# Fitting an Antibody to a DUF7831 Domain: Questions and Answers, One Substitution at a Time

The target is a DUF7831 domain-containing protein from Bacteria; the sequence may be one domain of it: MALDTSRVPLRVRRQTWITRDDLKANRDVIYVYGDNVKREGRRGLAREMRGERNAHAISVSWGPFDPFLLETLEEAKQEIDRDLAALAARDAPFVIWPMAGIVPEFLTMPDELYRHLTLRARALLNVKDPV

The starting binder is an antibody Fv, a heavy and a light variable domain: VH: EVKLEESGGGLVQPGGSMKLSCAASGFEIGKIPVDWVRQSPEKGLEWVAEIENVDGRIAIHYAESVKGRFTVSRDDSKSSVYLQMNSLRAEDTGIYYCSGPAGEYWGQGTLVTVSA VL: QVVLTQSPGIMSASPGEKVTITCSASSSIDDVYWFQQKPGTSPKLWIYSTSSLFSGVPARFRGSGSGTSYSLTISRMEAEDAATYYCQQDDKYPYTFGGGTKLEIK

Q: Where does the starting antibody sit, and how are residues named?

A: H: marks the heavy chain and L: the light chain, each numbered sequentially from its own first residue; residues without a prefix belong to the target. The site is rich in positive charge, with Arg42, Arg43 and Arg47 close together. Around them lie greasy surfaces, including Trp17, Leu45, Phe65 and Phe106, and two acids, Glu40 and Glu105. In the starting model, H:Asp35 and H:Glu50 form salt bridges with Arg43, while L:Asp30, L:Asp90 and L:Asp91 do so with Arg42. H:Asn53 hydrogen-bonds to Glu105, and L:Tyr48 and L:Phe54 lie against Phe65.

Q: What kind of evidence is this?

A: Every structure and every outcome here is computed; none of these antibodies has been made or tested, so all binding effects are predictions. Each step changes the parent, meaning the best design so far.

## H:R57M

Q: H:Arg57, in the second heavy-chain loop (CDR-H2), lies against the target's Trp17. What happens when a long, charged side chain becomes a long, uncharged one?

A: Predicted affinity is about the same, and the parent stays as it is. H:Met57 still rests on Trp17. The likely reading is that this contact depends more on side-chain bulk than on positive charge.

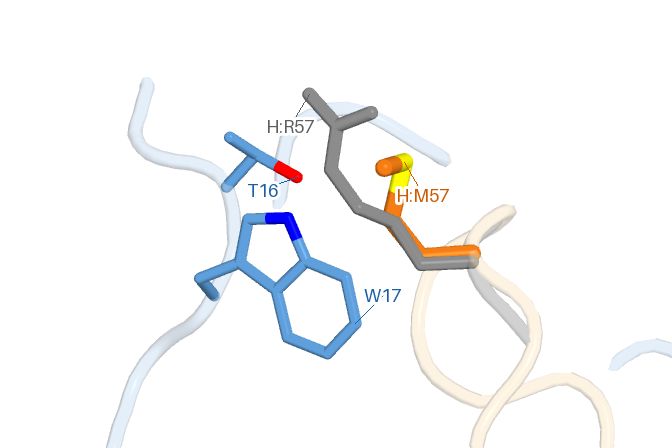
Close-up of H:R57M with target residues Thr16 and Trp17; the old side chain is gray, the new one orange and the target's residues blue. Only one of the repeated predictions is pictured each time, with dashes for its possible hydrogen bonds; the text goes by what most predictions agree on, which may be fewer bonds.

## L:Y95F

Q: L:Tyr95, in the third light-chain loop (CDR-L3), has only slight contact with the target's Arg43 and Arg47. Does removing its hydroxyl while keeping the ring matter?

A: Hardly: predicted binding is neither clearly stronger nor clearly weaker, and the parent is kept. L:Phe95 lies against Arg47. An aromatic ring can sit well beside an arginine, which probably explains why the hydroxyl is dispensable here.

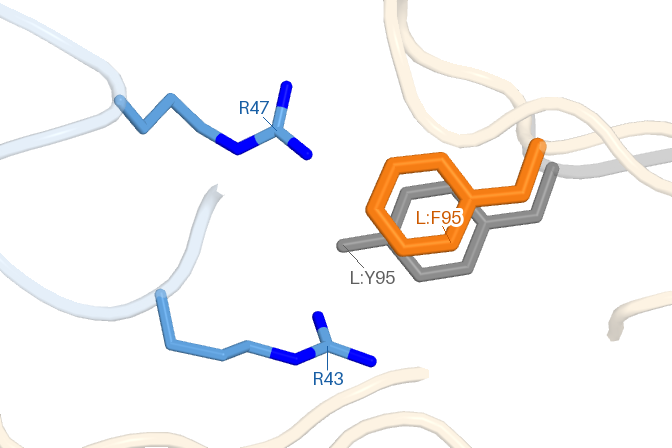
Close-up of L:Y95F with target residues Arg43 and Arg47.

## L:Y95E

Q: The same L:Tyr95, still making slight contact with Arg43 and Arg47, now becomes glutamate. Would a negative charge do better beside two arginines?

A: Predicted binding is weaker, so this substitution is not carried forward. L:Glu95 makes no steady contact with the target. Opposite charge alone does not seem enough here; the lost aromatic ring is the likelier issue, since phenylalanine held its place.

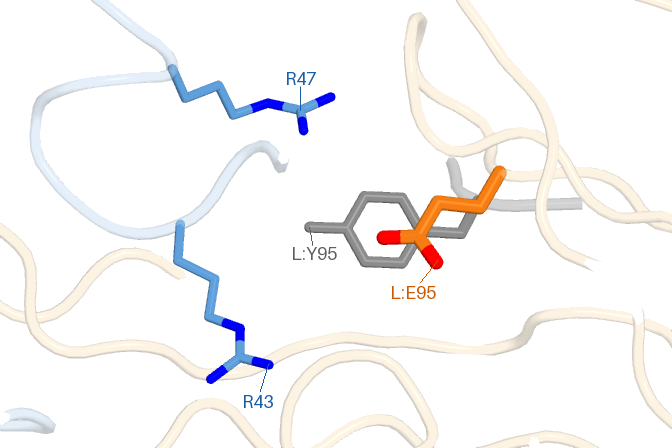
Close-up of L:Y95E with target residues Arg43 and Arg47.

## L:S52G

Q: L:Ser52, in the second light-chain loop (CDR-L2), only brushes the target's Lys38 and Glu40. What if its small polar side chain is removed altogether?

A: Predicted affinity is much lower, and the parent stands. The model no longer places the complex reliably, so there are no new contacts to interpret. Such faint contacts in the parent do not explain so large a drop.

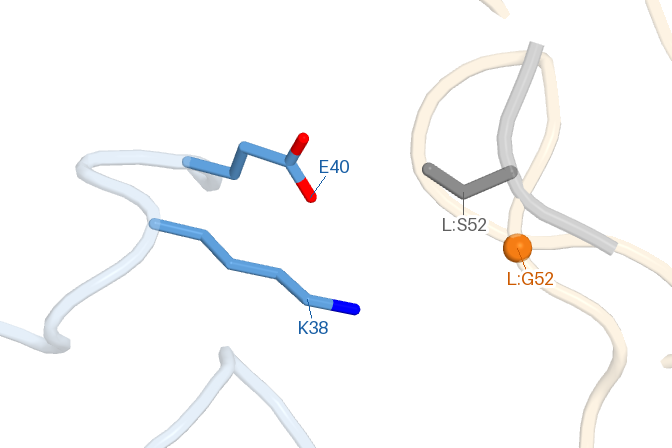
Close-up of L:S52G with target residues Lys38 and Glu40.

## H:D55N

Q: H:Asp55, in CDR-H2, sits against the target's Leu45, and its side chain hydrogen-bonds to the backbone of Ala100. What does swapping the acid for its neutral amide counterpart do?

A: Predicted binding is stronger, and the design with H:Asn55 becomes the new parent. The asparagine side chain now hydrogen-bonds to the backbone of Gln15, Thr16, Met99 and Ala100, and it touches Pro98 as well as Leu45. A neutral amide probably suits this stretch of exposed backbone better than a charged acid.

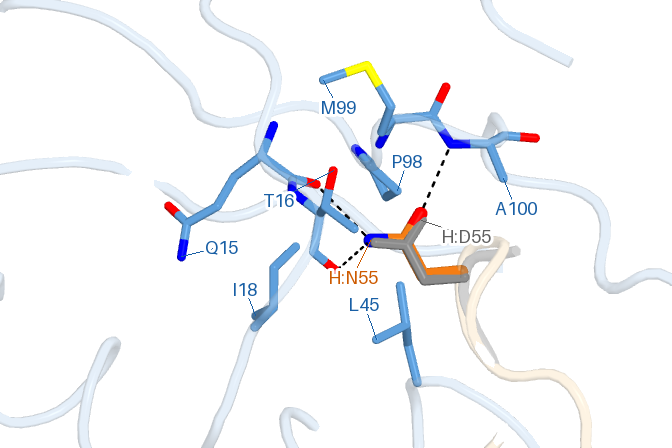
Close-up of H:D55N with target residues Gln15, Thr16, Ile18, Leu45, Pro98, Met99 and Ala100.

## L:F54W

Q: L:Phe54, in CDR-L2, lies against the target's Phe65. Can a larger aromatic side chain take over?

A: Predicted affinity falls sharply, and the parent is unchanged. The complex is no longer placed with confidence, so the tryptophan's contacts cannot be read. Its extra size may be too much for this spot, though the model cannot show that directly.

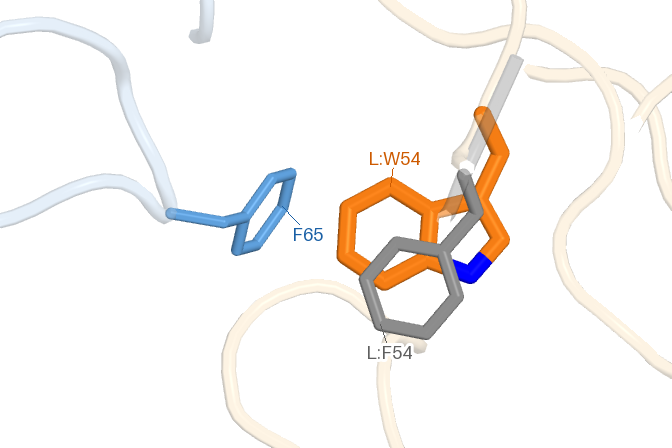
Close-up of L:F54W with target residue Phe65.

## L:S52A

Q: Back at L:Ser52, which grazes Glu40 in the current parent, alanine keeps a small side chain but drops the hydroxyl. Is that a gentler change?

A: The prediction is again for much weaker binding, and the parent remains. As with glycine, the modelled placement is unreliable. Both replacements lack the serine hydroxyl, so that group may matter, but the contacts do not show how.

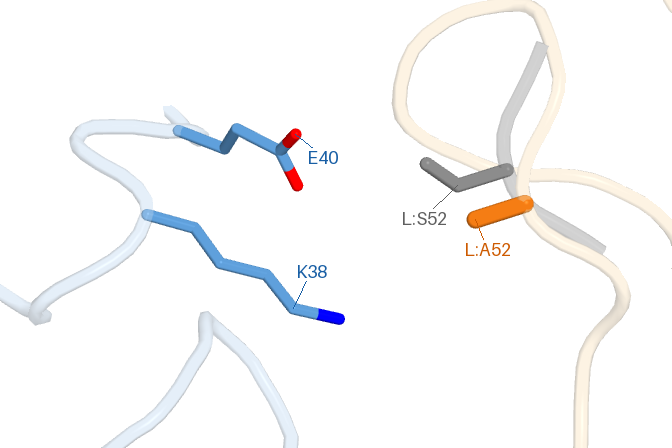
Close-up of L:S52A with target residues Lys38 and Glu40.

## H:A102S

Q: H:Ala102, in the third heavy-chain loop (CDR-H3), touches the target's Arg43 and Phe65. What does adding a small hydroxyl do?

A: Predicted affinity is higher, and H:Ser102 joins H:Asn55 in the new parent. The contacts do not account for this gain: the serine still touches Phe65 but no longer rests on Arg43, and the salt bridge between H:Asp35 and Arg43 is absent from the new model.

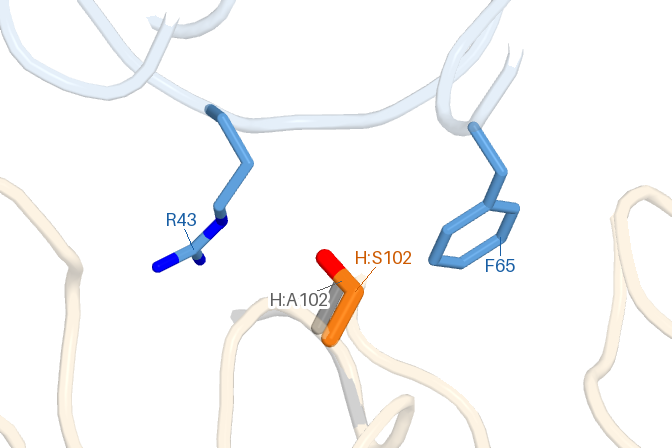
Close-up of H:A102S with target residues Arg43 and Phe65.

## H:E50F

Q: H:Glu50, in CDR-H2, forms a salt bridge with the target's Arg43. Could a large aromatic ring replace that charge pairing?

A: It does not appear to; predicted binding is weaker, and the parent is retained. H:Phe50 finds no steady contact with the target. Losing a negative charge that paired with an arginine is the probable cost.

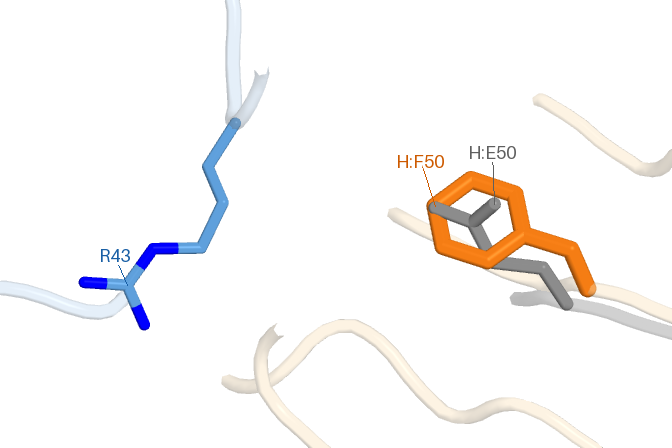
Close-up of H:E50F with target residue Arg43.

## L:D90M

Q: L:Asp90, in CDR-L3, lies against the target's Arg42, while its backbone hydrogen-bonds to Arg47. What if the side chain becomes a flexible, uncharged methionine?

A: Predicted affinity is lower, so the substitution is dropped. L:Met90 keeps both contacts, and the model even gains salt bridges from H:Asp35 to Arg43 and from L:Asp31 to Arg42, plus a backbone hydrogen bond from H:Pro101 to Arg43. Those gains do not offset the change; the likely loss is the negative charge beside Arg42.

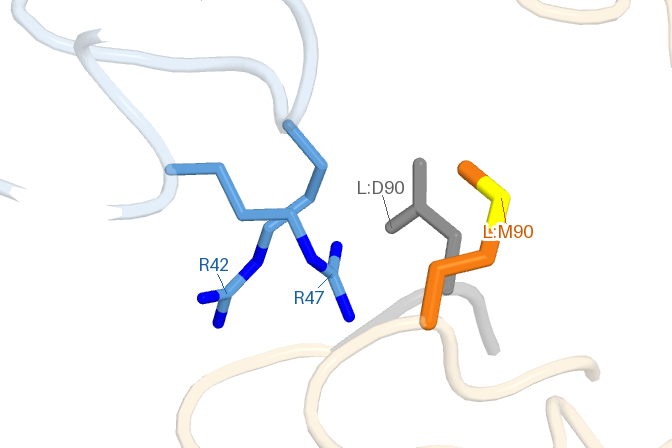
Close-up of L:D90M with target residues Arg42 and Arg47.

## L:Y93F

Q: L:Tyr93, also in CDR-L3, rests on the target's Arg47. Is its hydroxyl needed?

A: Apparently not much. Predicted binding is essentially unchanged, and the parent stays. L:Phe93 still rests on Arg47, although L:Asp30 loses its close packing with Arg42. The ring probably supplies most of what this position offers.

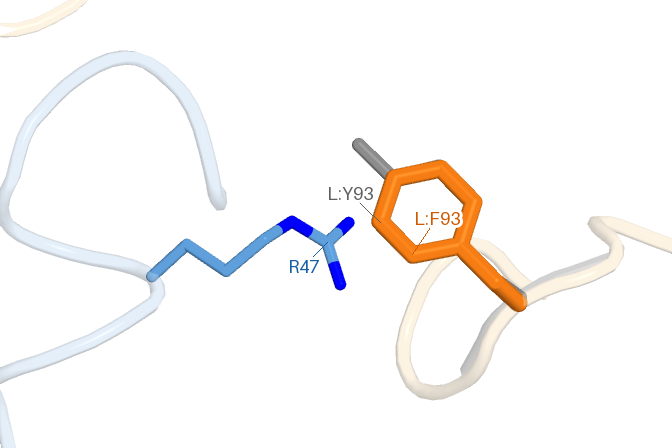
Close-up of L:Y93F with target residue Arg47.

## H:P101N

Q: H:Pro101, in CDR-H3, has only marginal contact with the target's Phe65. What might a polar amide do here, next to H:Ser102?

A: Predicted binding is stronger, and H:Asn101 enters the new parent. It hydrogen-bonds to Arg43 and lies against it, while H:Ser102 lets go of Phe65 and L:Asp30 no longer packs against Arg42. The new polar contact with Arg43 plausibly outweighs those losses.

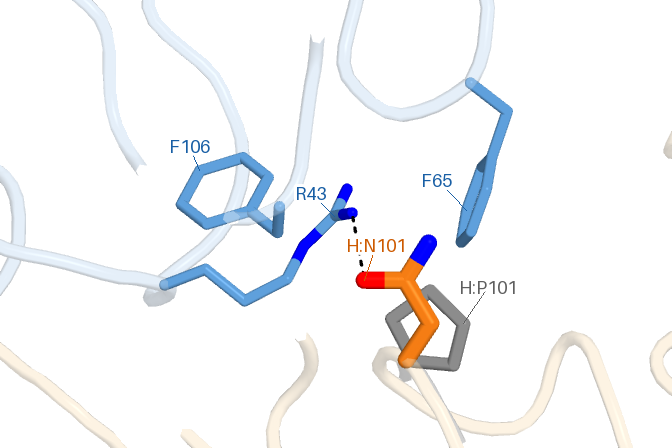
Close-up of H:P101N with target residues Arg43, Phe65 and Phe106.

## L:Y95R

Q: In the current parent, L:Tyr95 hydrogen-bonds to the target's Arg47 and rests on it. What follows from putting an arginine there?

A: Predicted affinity is much lower, and the parent holds. L:Arg95 brings positive charge close to Arg43 and Arg47, and like charges repel, which probably drives the drop. H:Asp35 and H:Glu50 regain salt bridges with Arg43 and H:Pro33 touches Phe106, but H:Asn101 loses both its hydrogen bond and its packing with Arg43.

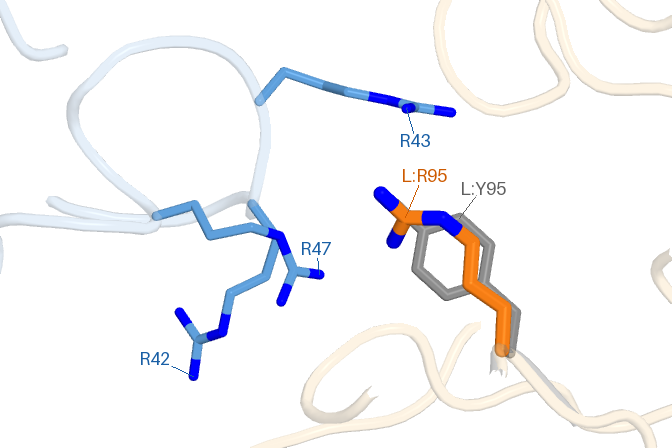
Close-up of L:Y95R with target residues Arg42, Arg43 and Arg47.

## H:K31R

Q: H:Lys31, in the first heavy-chain loop (CDR-H1), rests on the target's Glu105, and its backbone hydrogen-bonds to the backbone of Phe106. Does a different positive side chain change the picture?

A: Predicted binding stays level, and the parent is kept. H:Arg31 preserves those contacts and adds a side-chain hydrogen bond to the backbone of Glu105. Both residues are positively charged, which likely explains why either is tolerated beside this acid.

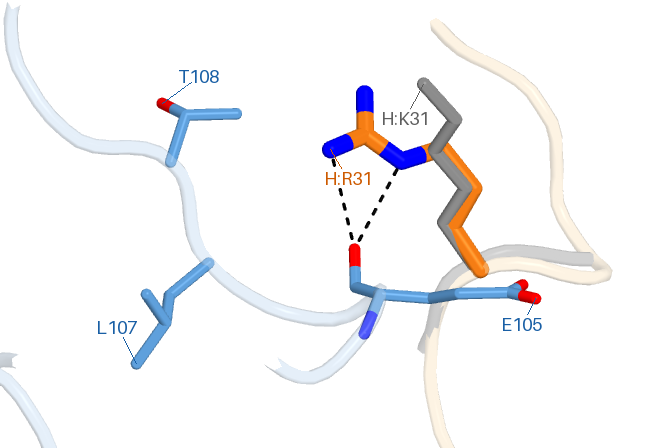
Close-up of H:K31R with target residues Glu105, Leu107 and Thr108.

## H:G56L

Q: H:Gly56, in CDR-H2, just reaches the target's Ala100. Does a greasy side chain help by covering more surface?

A: There is no clear shift in predicted affinity, and the parent is not replaced. H:Leu56 lies against Met99 and Ala100, and H:Asn55 additionally touches Thr16. The added contact seems to bring little net benefit.

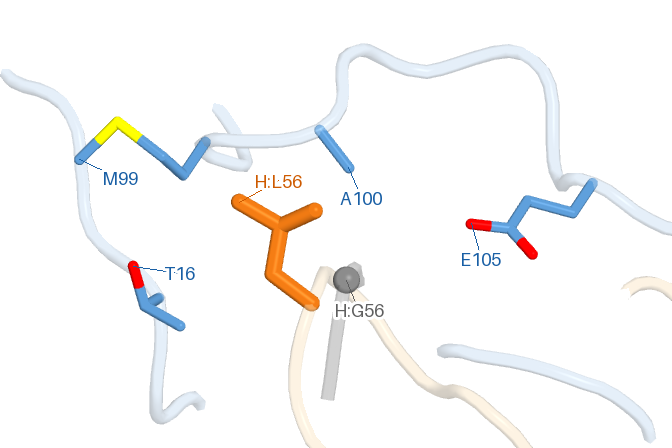
Close-up of H:G56L with target residues Thr16, Met99, Ala100 and Glu105.

## The design that comes out ahead

Q: Which design is best overall?

A: It is the parent established by H:P101N, carrying H:D55N, H:A102S and H:P101N together. Its predicted binding is much stronger than that of the starting antibody, and its interface is modelled with confidence. Its sequence is: VH: EVKLEESGGGLVQPGGSMKLSCAASGFEIGKIPVDWVRQSPEKGLEWVAEIENVNGRIAIHYAESVKGRFTVSRDDSKSSVYLQMNSLRAEDTGIYYCSGNSGEYWGQGTLVTVSA VL: QVVLTQSPGIMSASPGEKVTITCSASSSIDDVYWFQQKPGTSPKLWIYSTSSLFSGVPARFRGSGSGTSYSLTISRMEAEDAATYYCQQDDKYPYTFGGGTKLEIK

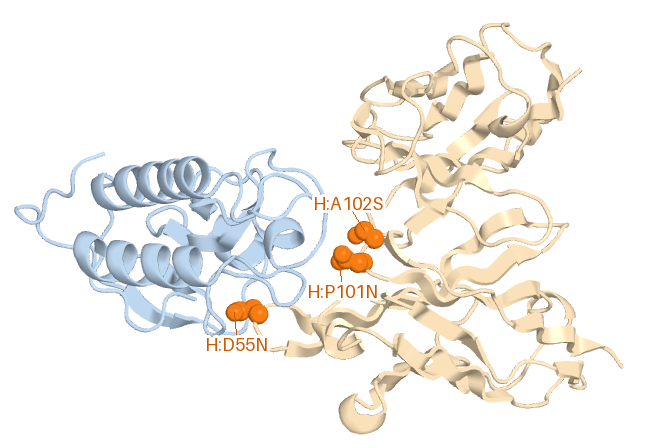
The whole final complex, with the target pale blue, the binder pale orange and the side chains that differ from the start shown as orange spheres.

## What this target wants from a binder

Q: Which heavy-chain positions carry the interface?

A: The predictions favor a neutral amide at H:55, where asparagine reaches the backbone of Gln15, Thr16, Met99 and Ala100. Near Arg43, they favor asparagine at H:101 and serine at H:102. In the final model both hydrogen-bond to Arg43, although the serine's benefit was not explained by contacts when it was introduced. H:50 is better left acidic than made phenylalanine, even though its salt bridge is not present in every model. H:31 accepts either lysine or arginine beside Glu105, and H:57 accepts arginine or methionine against Trp17.

Q: And the light chain?

A: Arg42 and Arg47 favor aspartate over methionine at L:90. An aromatic ring suits L:93 and L:95, with tyrosine and phenylalanine predicted to be about equal at each. At L:54, phenylalanine is favored over tryptophan against Phe65. L:Ser52 is best kept, for reasons the contacts leave open.

Q: What should be avoided?

A: Above all, positive charge at L:95, close to Arg43 and Arg47. Yet glutamate there is also predicted to weaken binding, so matching charge is no substitute for a side chain that makes steady contact. Nor is added greasy surface a reliable gain, as leucine at H:56 suggests.